# Antibody Fv design against UPF0225 protein KKC70_12105

The target is UPF0225 protein KKC70_12105 from Pseudomonadota.

Target sequence (possibly one domain of the protein): MKRKPAVEQCPCGSGRSYAECCHLLHDGAAARDAEALMRSRYSAYVLGLGDYLLASWHSTTRPPDLDLKAGPKWLGLSVLRHETTGPDSASVEFVARYKAGGRAGRLGEVSRFERVDGRWYYLDGAVSE

Starting Fv, with heavy (HC) and light (LC) chains each numbered sequentially: VH: QVQLVQSGAEVKKPGASVKVSCKGSGYSFTDDYMHWVRQAPGQRLEWIGEIYPEDGEPRYNQKFKGRVTLTVDISASTAYMELSSLRSEDTAVYYCARSKDLPMKRDIWGQGTLVTVSS VL: DVVMTQSPLSLPVTPGEPASISCRSSQSLQLFNNLYLLNWYLQKPGQSPQLLIYGASNRASGVPDRFSGSGSGTDFTLKISRVEAEDVGVYYCMQHLFDPFTFGQGTKVEIK

Here is the predicted structure of the unmutated complex.
Amino acid sequence: MKRKPAVEQCPCGSGRSYAECCHLLHDGAAARDAEALMRSRYSAYVLGLGDYLLASWHSTTRPPDLDLKAGPKWLGLSVLRHETTGPDSASVEFVARYKAGGRAGRLGEVSRFERVDGRWYYLDGAVSE
Amino acid sequence: QVQLVQSGAEVKKPGASVKVSCKGSGYSFTDDYMHWVRQAPGQRLEWIGEIYPEDGEPRYNQKFKGRVTLTVDISASTAYMELSSLRSEDTAVYYCARSKDLPMKRDIWGQGTLVTVSS
Amino acid sequence: DVVMTQSPLSLPVTPGEPASISCRSSQSLQLFNNLYLLNWYLQKPGQSPQLLIYGASNRASGVPDRFSGSGSGTDFTLKISRVEAEDVGVYYCMQHLFDPFTFGQGTKVEIK
Repeated sequence: MKRKPAVEQCPCGSGRSYAECCHLLHDGAAARDAEALMRSRYSAYVLGLGDYLLASWHSTTRPPDLDLKAGPKWLGLSVLRHETTGPDSASVEFVARYKAGGRAGRLGEVSRFERVDGRWYYLDGAVSE
Repeated sequence: QVQLVQSGAEVKKPGASVKVSCKGSGYSFTDDYMHWVRQAPGQRLEWIGEIYPEDGEPRYNQKFKGRVTLTVDISASTAYMELSSLRSEDTAVYYCARSKDLPMKRDIWGQGTLVTVSS
Repeated sequence: DVVMTQSPLSLPVTPGEPASISCRSSQSLQLFNNLYLLNWYLQKPGQSPQLLIYGASNRASGVPDRFSGSGSGTDFTLKISRVEAEDVGVYYCMQHLFDPFTFGQGTKVEIK
């Protein structure tokens, strides 16, 4: 009996398959922590899952819509630190690599997250040095 | 202190070329992008292009493609912009500016070089 | 090219009063999360442009906190909470998500 080919790696760079990693969150599972949410949001940018991005955005900072068609090509993610800043607050620092208009670039950000009714939401972020 | 010093003002005739230099100091020249921007009298700023000094790879505003060449001399910490086939509408102040990668931040601008094209 | 439209183009102000400048882009400038590749520059009389705001809302080093940027998508605002005489000059927004990078027309802020 033929087995399935090797599963596709998760875009978030965790080293796990998409099915065992960010796909679970994209299908409705609550993120275990802010880092898991951040990884799932990065994967959603890679996969063009605009509804997931809006749903996982804190209601006070959520944009009214999201146009991913003009977005860059994402090339990789490196998570640098994850800090709990309170019982329902956290920050995650990361570097995302991308290509836009023929230009390769790197985005460093410190993202803030809040937990509301047991679920983590993206609040906002600051460009890191 | 980070500083960009540009070559002096130039007067050119239509059809000539101009080469503007921009010498950087006080930072690692190969770490940051060098942009070129111009401002014609009473007009908005206009991006000409950029070059990454480490690899010498330029990108150009299509409006100037074929007439502009961006280069660097790493050993001299100097960037150059050459604009050919000059027209009177190319009369402008030409700026170099270095910035960090995306987002563009920690910008430092040169003092500007006036290029006047007249017959 | 992405068109950047500023409003107003001329803004006479009284020192101590607030000022607000609008910038609208013809396309969304969102890169990732709440980061928009939209910068604000001030060109004081006789000087080169200087960076005020990057990423729509981040003050550049050394810029006073009376300057703030906000906005998302295609609509952005620069606010000066209390204008000072040294704030006169031309303010430009600039996008750098799409080639070519493009600037707004400029807003001339002057003391009335």

Nothing here has been assayed; all structures and effects on binding are model predictions.

## 1. HC Y33F and LC F32I

Together, HC Y33F and LC F32I are expected to make little difference. HC Y33 rests against target R103, which phenylalanine only grazes. LC F32 sits among target Y42, Y45, W74, F94 and L107, and the smaller isoleucine loses Y42 and F94. Both replacements are hydrophobic, which may explain the tolerance. The starting design remains the reference, the best design so far.

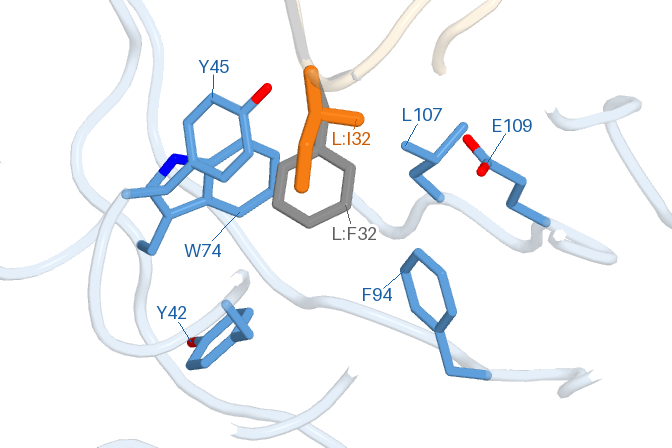
LC F32I, with the old side chain in gray, the new one in orange, and target residues including Y42, Y45, W74 and F94 in blue. The close-ups each come from a single predicted structure, whose polar contacts are dashed; a bond that most other predictions lack is treated as absent in the text.

## 2. HC P103L

HC P103L, in CDR-H3, is expected to help. Proline contacts target V127, while leucine reaches both V127 and L107, so it probably covers this hydrophobic strand surface better. Elsewhere, HC Y52 meets target R103, HC L102 meets target P72 and LC Q30 meets target L66, although HC E50 loses its packing against target R103. This variant becomes the reference.

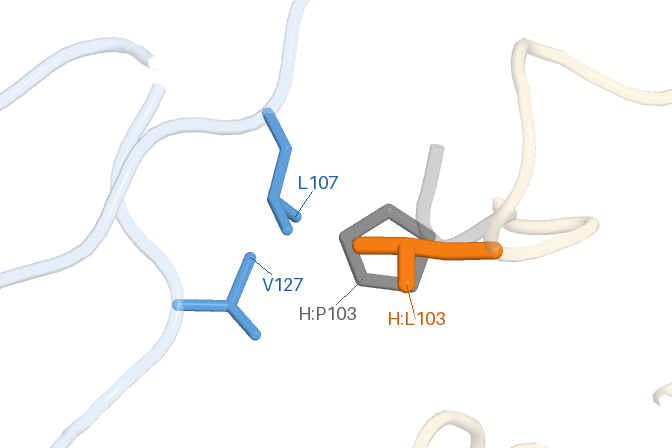
HC P103L beside target L107 and V127.

## 3. HC Y33R

Predicted binding stays about level with HC Y33R in CDR-H1. Arginine lies against target R103 as tyrosine does, but brings positive charges close together, and HC L102 loses target P72. The contacts do not explain why this costs so little. The mutation is not kept.

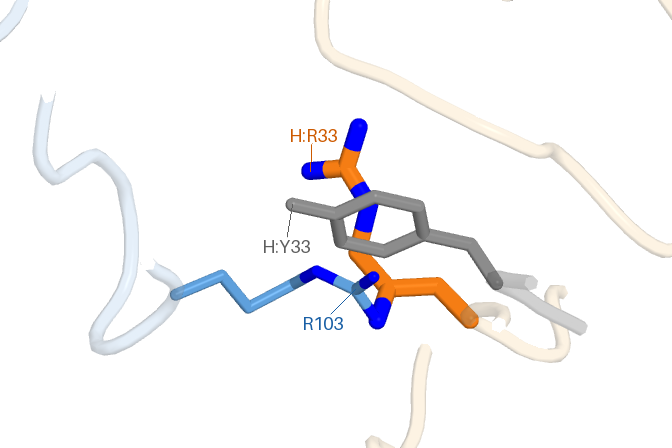
HC Y33R with target R103.

## 4. HC E57Q and HC D101V

The variant combining HC E57Q and HC D101V is expected to hurt. Position 57 in CDR-H2 has no stable target contact with either side chain. In CDR-H3, the aspartate only skims target Y98, and valine only skims target R103.

The binder also shifts. HC L102 trades target P72 and a backbone hydrogen bond to target Y98 for contact with target L107, HC R59 replaces HC Y52 against target R103, and LC Q30 gains a hydrogen bond to target Y45. Losing negative charge near target R103 may contribute, but neither mutation is tested alone. The reference stands.

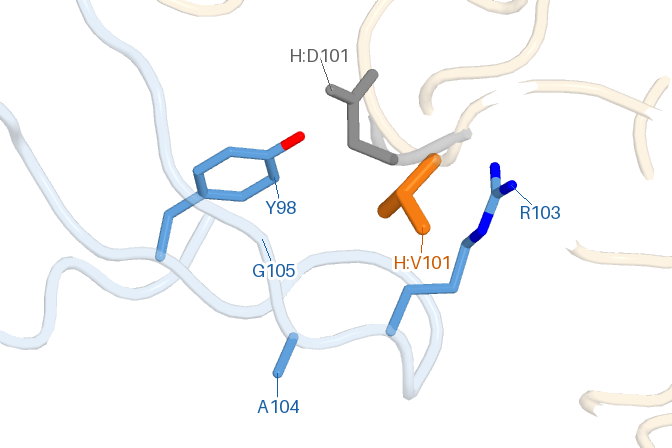
HC D101V near target Y98, R103, A104 and G105.

## 5. HC L102S

Introducing HC L102S into CDR-H3 is expected to help. Leucine contacts target P72 and Y98, and its backbone hydrogen-bonds to Y98. Serine also bonds to target Y98, while settling against target G105 and bonding to the backbone of target R106. A small polar residue plausibly suits a close approach to this strand's backbone.

Among other changes, HC K105 gains a hydrogen bond to the backbone of target S128, while LC Q30 and LC L97 loosen from target L66 and A70, respectively. The serine is carried forward.

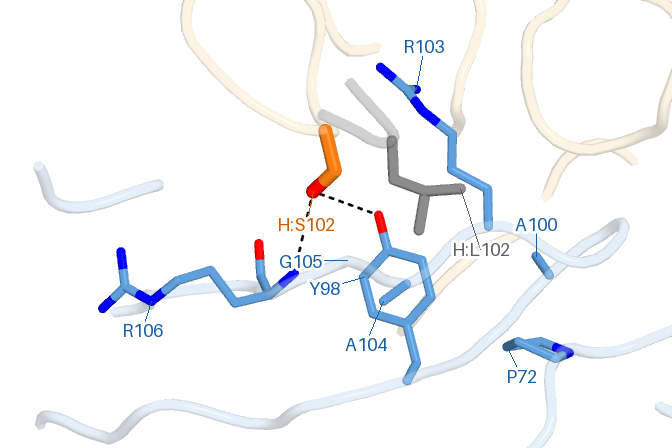
HC L102S among target residues including P72, Y98, G105 and R106.

## 6. HC L103H and LC F98L

Pairing HC L103H with LC F98L is expected to hurt. HC L103 lies against target V127, whereas histidine finds no lasting contact. In CDR-L3, leucine only brushes target A70, where phenylalanine makes fuller contact. Hydrogen bonds from HC S102 to target Y98 and from HC K105 to target S128 also disappear. Poorer nonpolar packing at either site could be responsible, and both mutations are dropped.

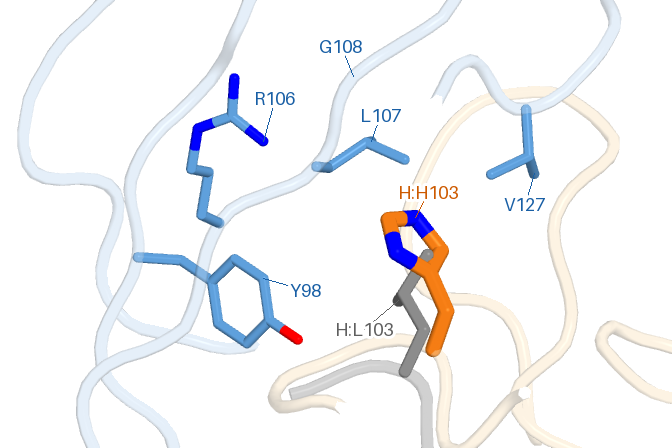
HC L103H with target Y98, R106, L107, G108 and V127.

## 7. LC Q30Y and LC F101W

LC Q30Y and LC F101W are jointly expected to help. In CDR-L1, glutamine makes only glancing contact with target Y45, W57, L66 and L68. Tyrosine fits against target Y45, L66 and L68 and hydrogen-bonds to Y45, so its ring and hydroxyl seem well matched to this patch. In CDR-L3, tryptophan keeps phenylalanine's contact with target R103.

Elsewhere, LC S28 gains target D67, while packing is lost between HC R59 and target R103 and between LC L31 and target L107. The tyrosine shows the clearer local change, but the credit cannot be divided. Both mutations join the reference.

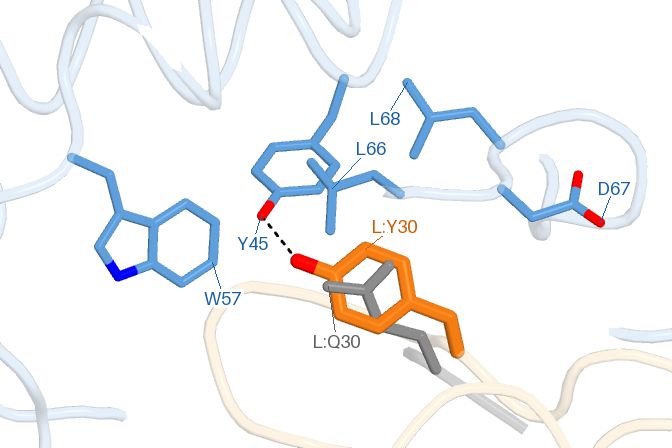
LC Q30Y beside target Y45, W57, L66, D67 and L68.

## 8. HC S102V and HC R106F

HC S102V plus HC R106F, both in CDR-H3, is expected to hurt badly. Valine has no hydroxyl, and serine's hydrogen bonds to target Y98 and the target R106 backbone give way to faint contacts. At HC 106, phenylalanine loses arginine's salt bridge to target E129 and finds no stable partner. HC K105 also releases target S128, and LC Y54 releases target V127. The lost polar interactions probably account for much of the drop, though each mutation's share is unknown. Neither is kept.

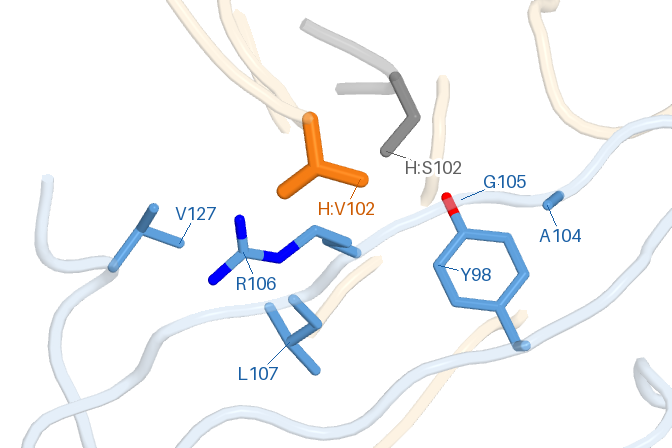
HC S102V with target residues including Y98, G105, R106 and L107.

## 9. LC F32W and LC D99E

Making LC F32W and LC D99E together is expected to hurt. Tryptophan meets the same hydrophobic target residues as phenylalanine, so its extra bulk adds no partner. In CDR-L3, aspartate forms a salt bridge with target R103 and a hydrogen bond to the backbone of target G102. Glutamate has the same charge but makes neither, perhaps because it is too long. Crowding by tryptophan is also possible. The reference is unchanged.

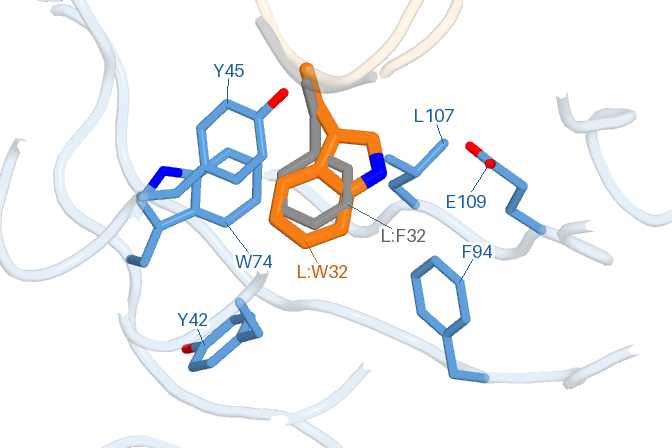
LC F32W among target Y42, Y45, W74, F94, L107 and E109.

## 10. HC S99L and LC L97M

The combination of HC S99L and LC L97M is expected to help. HC position 99 has no consistent target contact before or after. In CDR-L3, leucine only grazes target A70, A100 and G101, whereas methionine nestles against target G71, P72 and A100 and forms a backbone-to-backbone hydrogen bond with target G101.

HC R59 and LC W101 also gain bonds to that backbone, although HC S102 loses its bond to target Y98. The flexible, unbranched methionine may let the loops sit closer, but an indirect effect of HC S99L cannot be excluded. Both are carried forward.

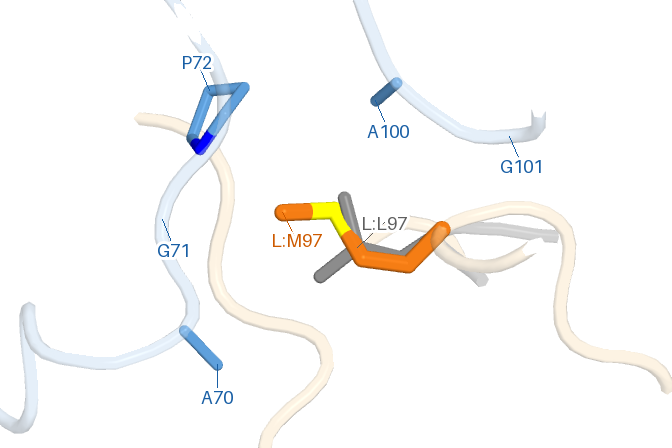
LC L97M near target A70, G71, P72, A100 and G101.

## 11. HC E50W and HC L103V

HC E50W together with HC L103V is expected to hurt. In CDR-H2, tryptophan lies against target G102 and R103 but forfeits glutamate's salt bridge to R103. In CDR-H3, the shorter valine hardly reaches target V127. HC R59 also loses its bond to target G101. A new salt bridge from HC K105 to target E129 apparently does not offset these losses, and the reference stays.

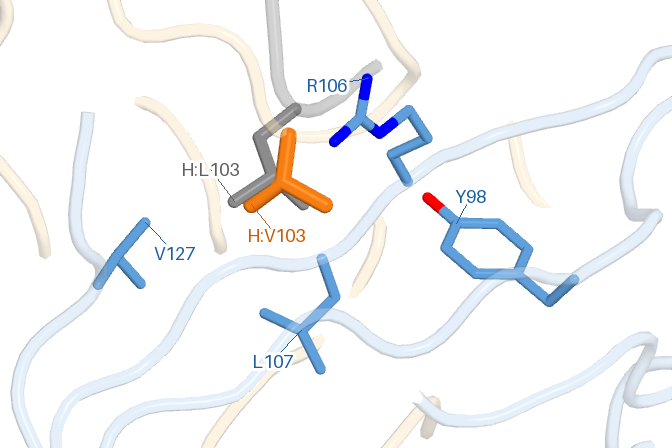
HC L103V with target Y98, R106, L107 and V127.

## 12. HC S102L and LC L35H

A variant carrying HC S102L and LC L35H is expected to hurt greatly. Leucine at HC 102 contacts target L107 but gives up serine's fit against target G105 and its bond to the target R106 backbone. In CDR-L1, histidine keeps target L107 and bonds to target E109, but loses target V127, as does HC L103. HC K105 loses its bond to target S128.

The result agrees with the advantage of serine in variant 5, and uncovering target V127 may add to the cost. Both mutations are discarded.

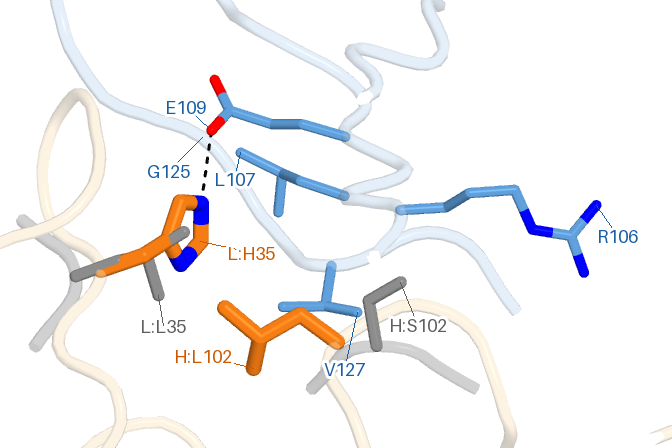
HC S102L and LC L35H, with the old binder laid onto the new pose, near target R106, L107, E109, G125 and V127.

## 13. LC N34T

Little change is expected from LC N34T in CDR-L1. Asparagine hydrogen-bonds to target Y122, while threonine only brushes target W57 and Y122, suggesting that this bond contributes little overall. The reference keeps asparagine.

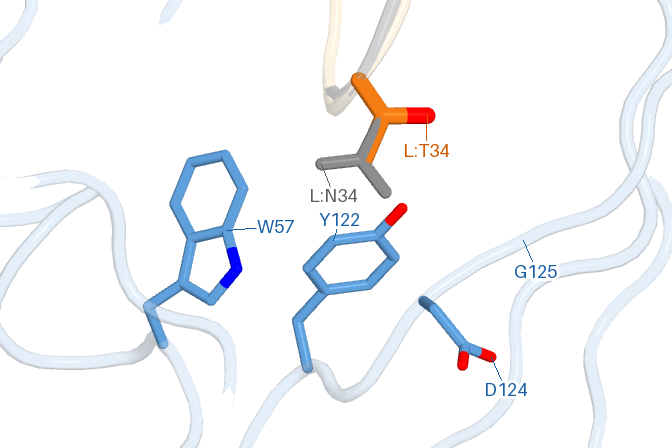
LC N34T beside target W57, Y122, D124 and G125.

## 14. LC S28T

LC S28T, also in CDR-L1, is expected to be roughly neutral. Serine skims target D67 and A70, and threonine, with its extra methyl group, sits more firmly against D67. That added contact seems to offer little, and the mutation is not adopted.

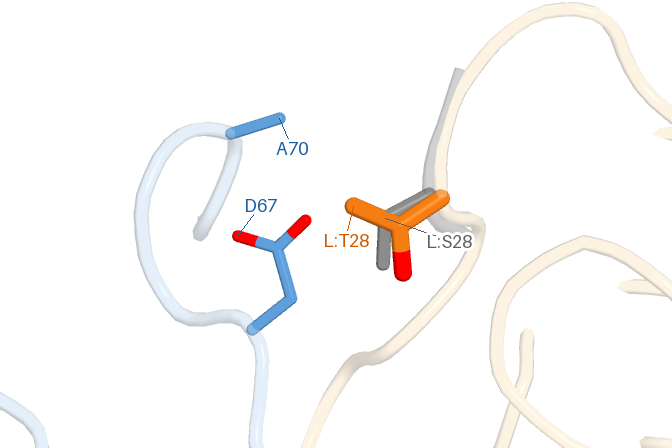
LC S28T with target D67 and A70.

## Final design

Variant 10 is the best overall and is predicted to bind far better than the starting Fv. It carries HC S99L, L102S and P103L, and LC Q30Y, L97M and F101W.

Final sequence: VH: QVQLVQSGAEVKKPGASVKVSCKGSGYSFTDDYMHWVRQAPGQRLEWIGEIYPEDGEPRYNQKFKGRVTLTVDISASTAYMELSSLRSEDTAVYYCARLKDSLMKRDIWGQGTLVTVSS VL: DVVMTQSPLSLPVTPGEPASISCRSSQSLYLFNNLYLLNWYLQKPGQSPQLLIYGASNRASGVPDRFSGSGSGTDFTLKISRVEAEDVGVYYCMQHMFDPWTFGQGTKVEIK

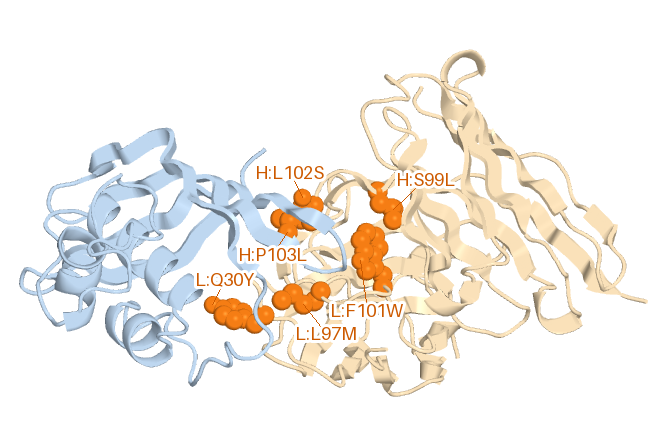
The whole final complex, with the target in pale blue, the binder in pale orange and side chains that differ from the start as orange spheres.

## What this target wants from a binder

The predictions favor hydrophobic coverage from CDR-L1. LC Y30 covers target Y45, L66 and L68, LC L31 meets target P72, W74 and Y98, and LC F32 occupies the aromatic patch, where isoleucine also appears tolerated. LC N33, never varied, supplies hydrogen bonds to target R41, Y45 and E109.

Along the target strands, they favor a small polar serine at HC 102, leucines at HC 103 and LC 35 over target V127, and a positive HC R106 opposite target E129. Around target G101 to R103, the preferred arrangement has flexible LC M97, aromatic LC W101 and acidic HC E50 and LC D99.

The predictions argue against larger nonpolar residues at HC 102, shorter or more polar replacements for the leucines over target V127, and changes that break the salt bridges to target R103 or E129. Most of these cautions come from paired mutations. The firmest lessons, each isolated by a single change, are serine over leucine at HC 102 and leucine over proline at HC 103.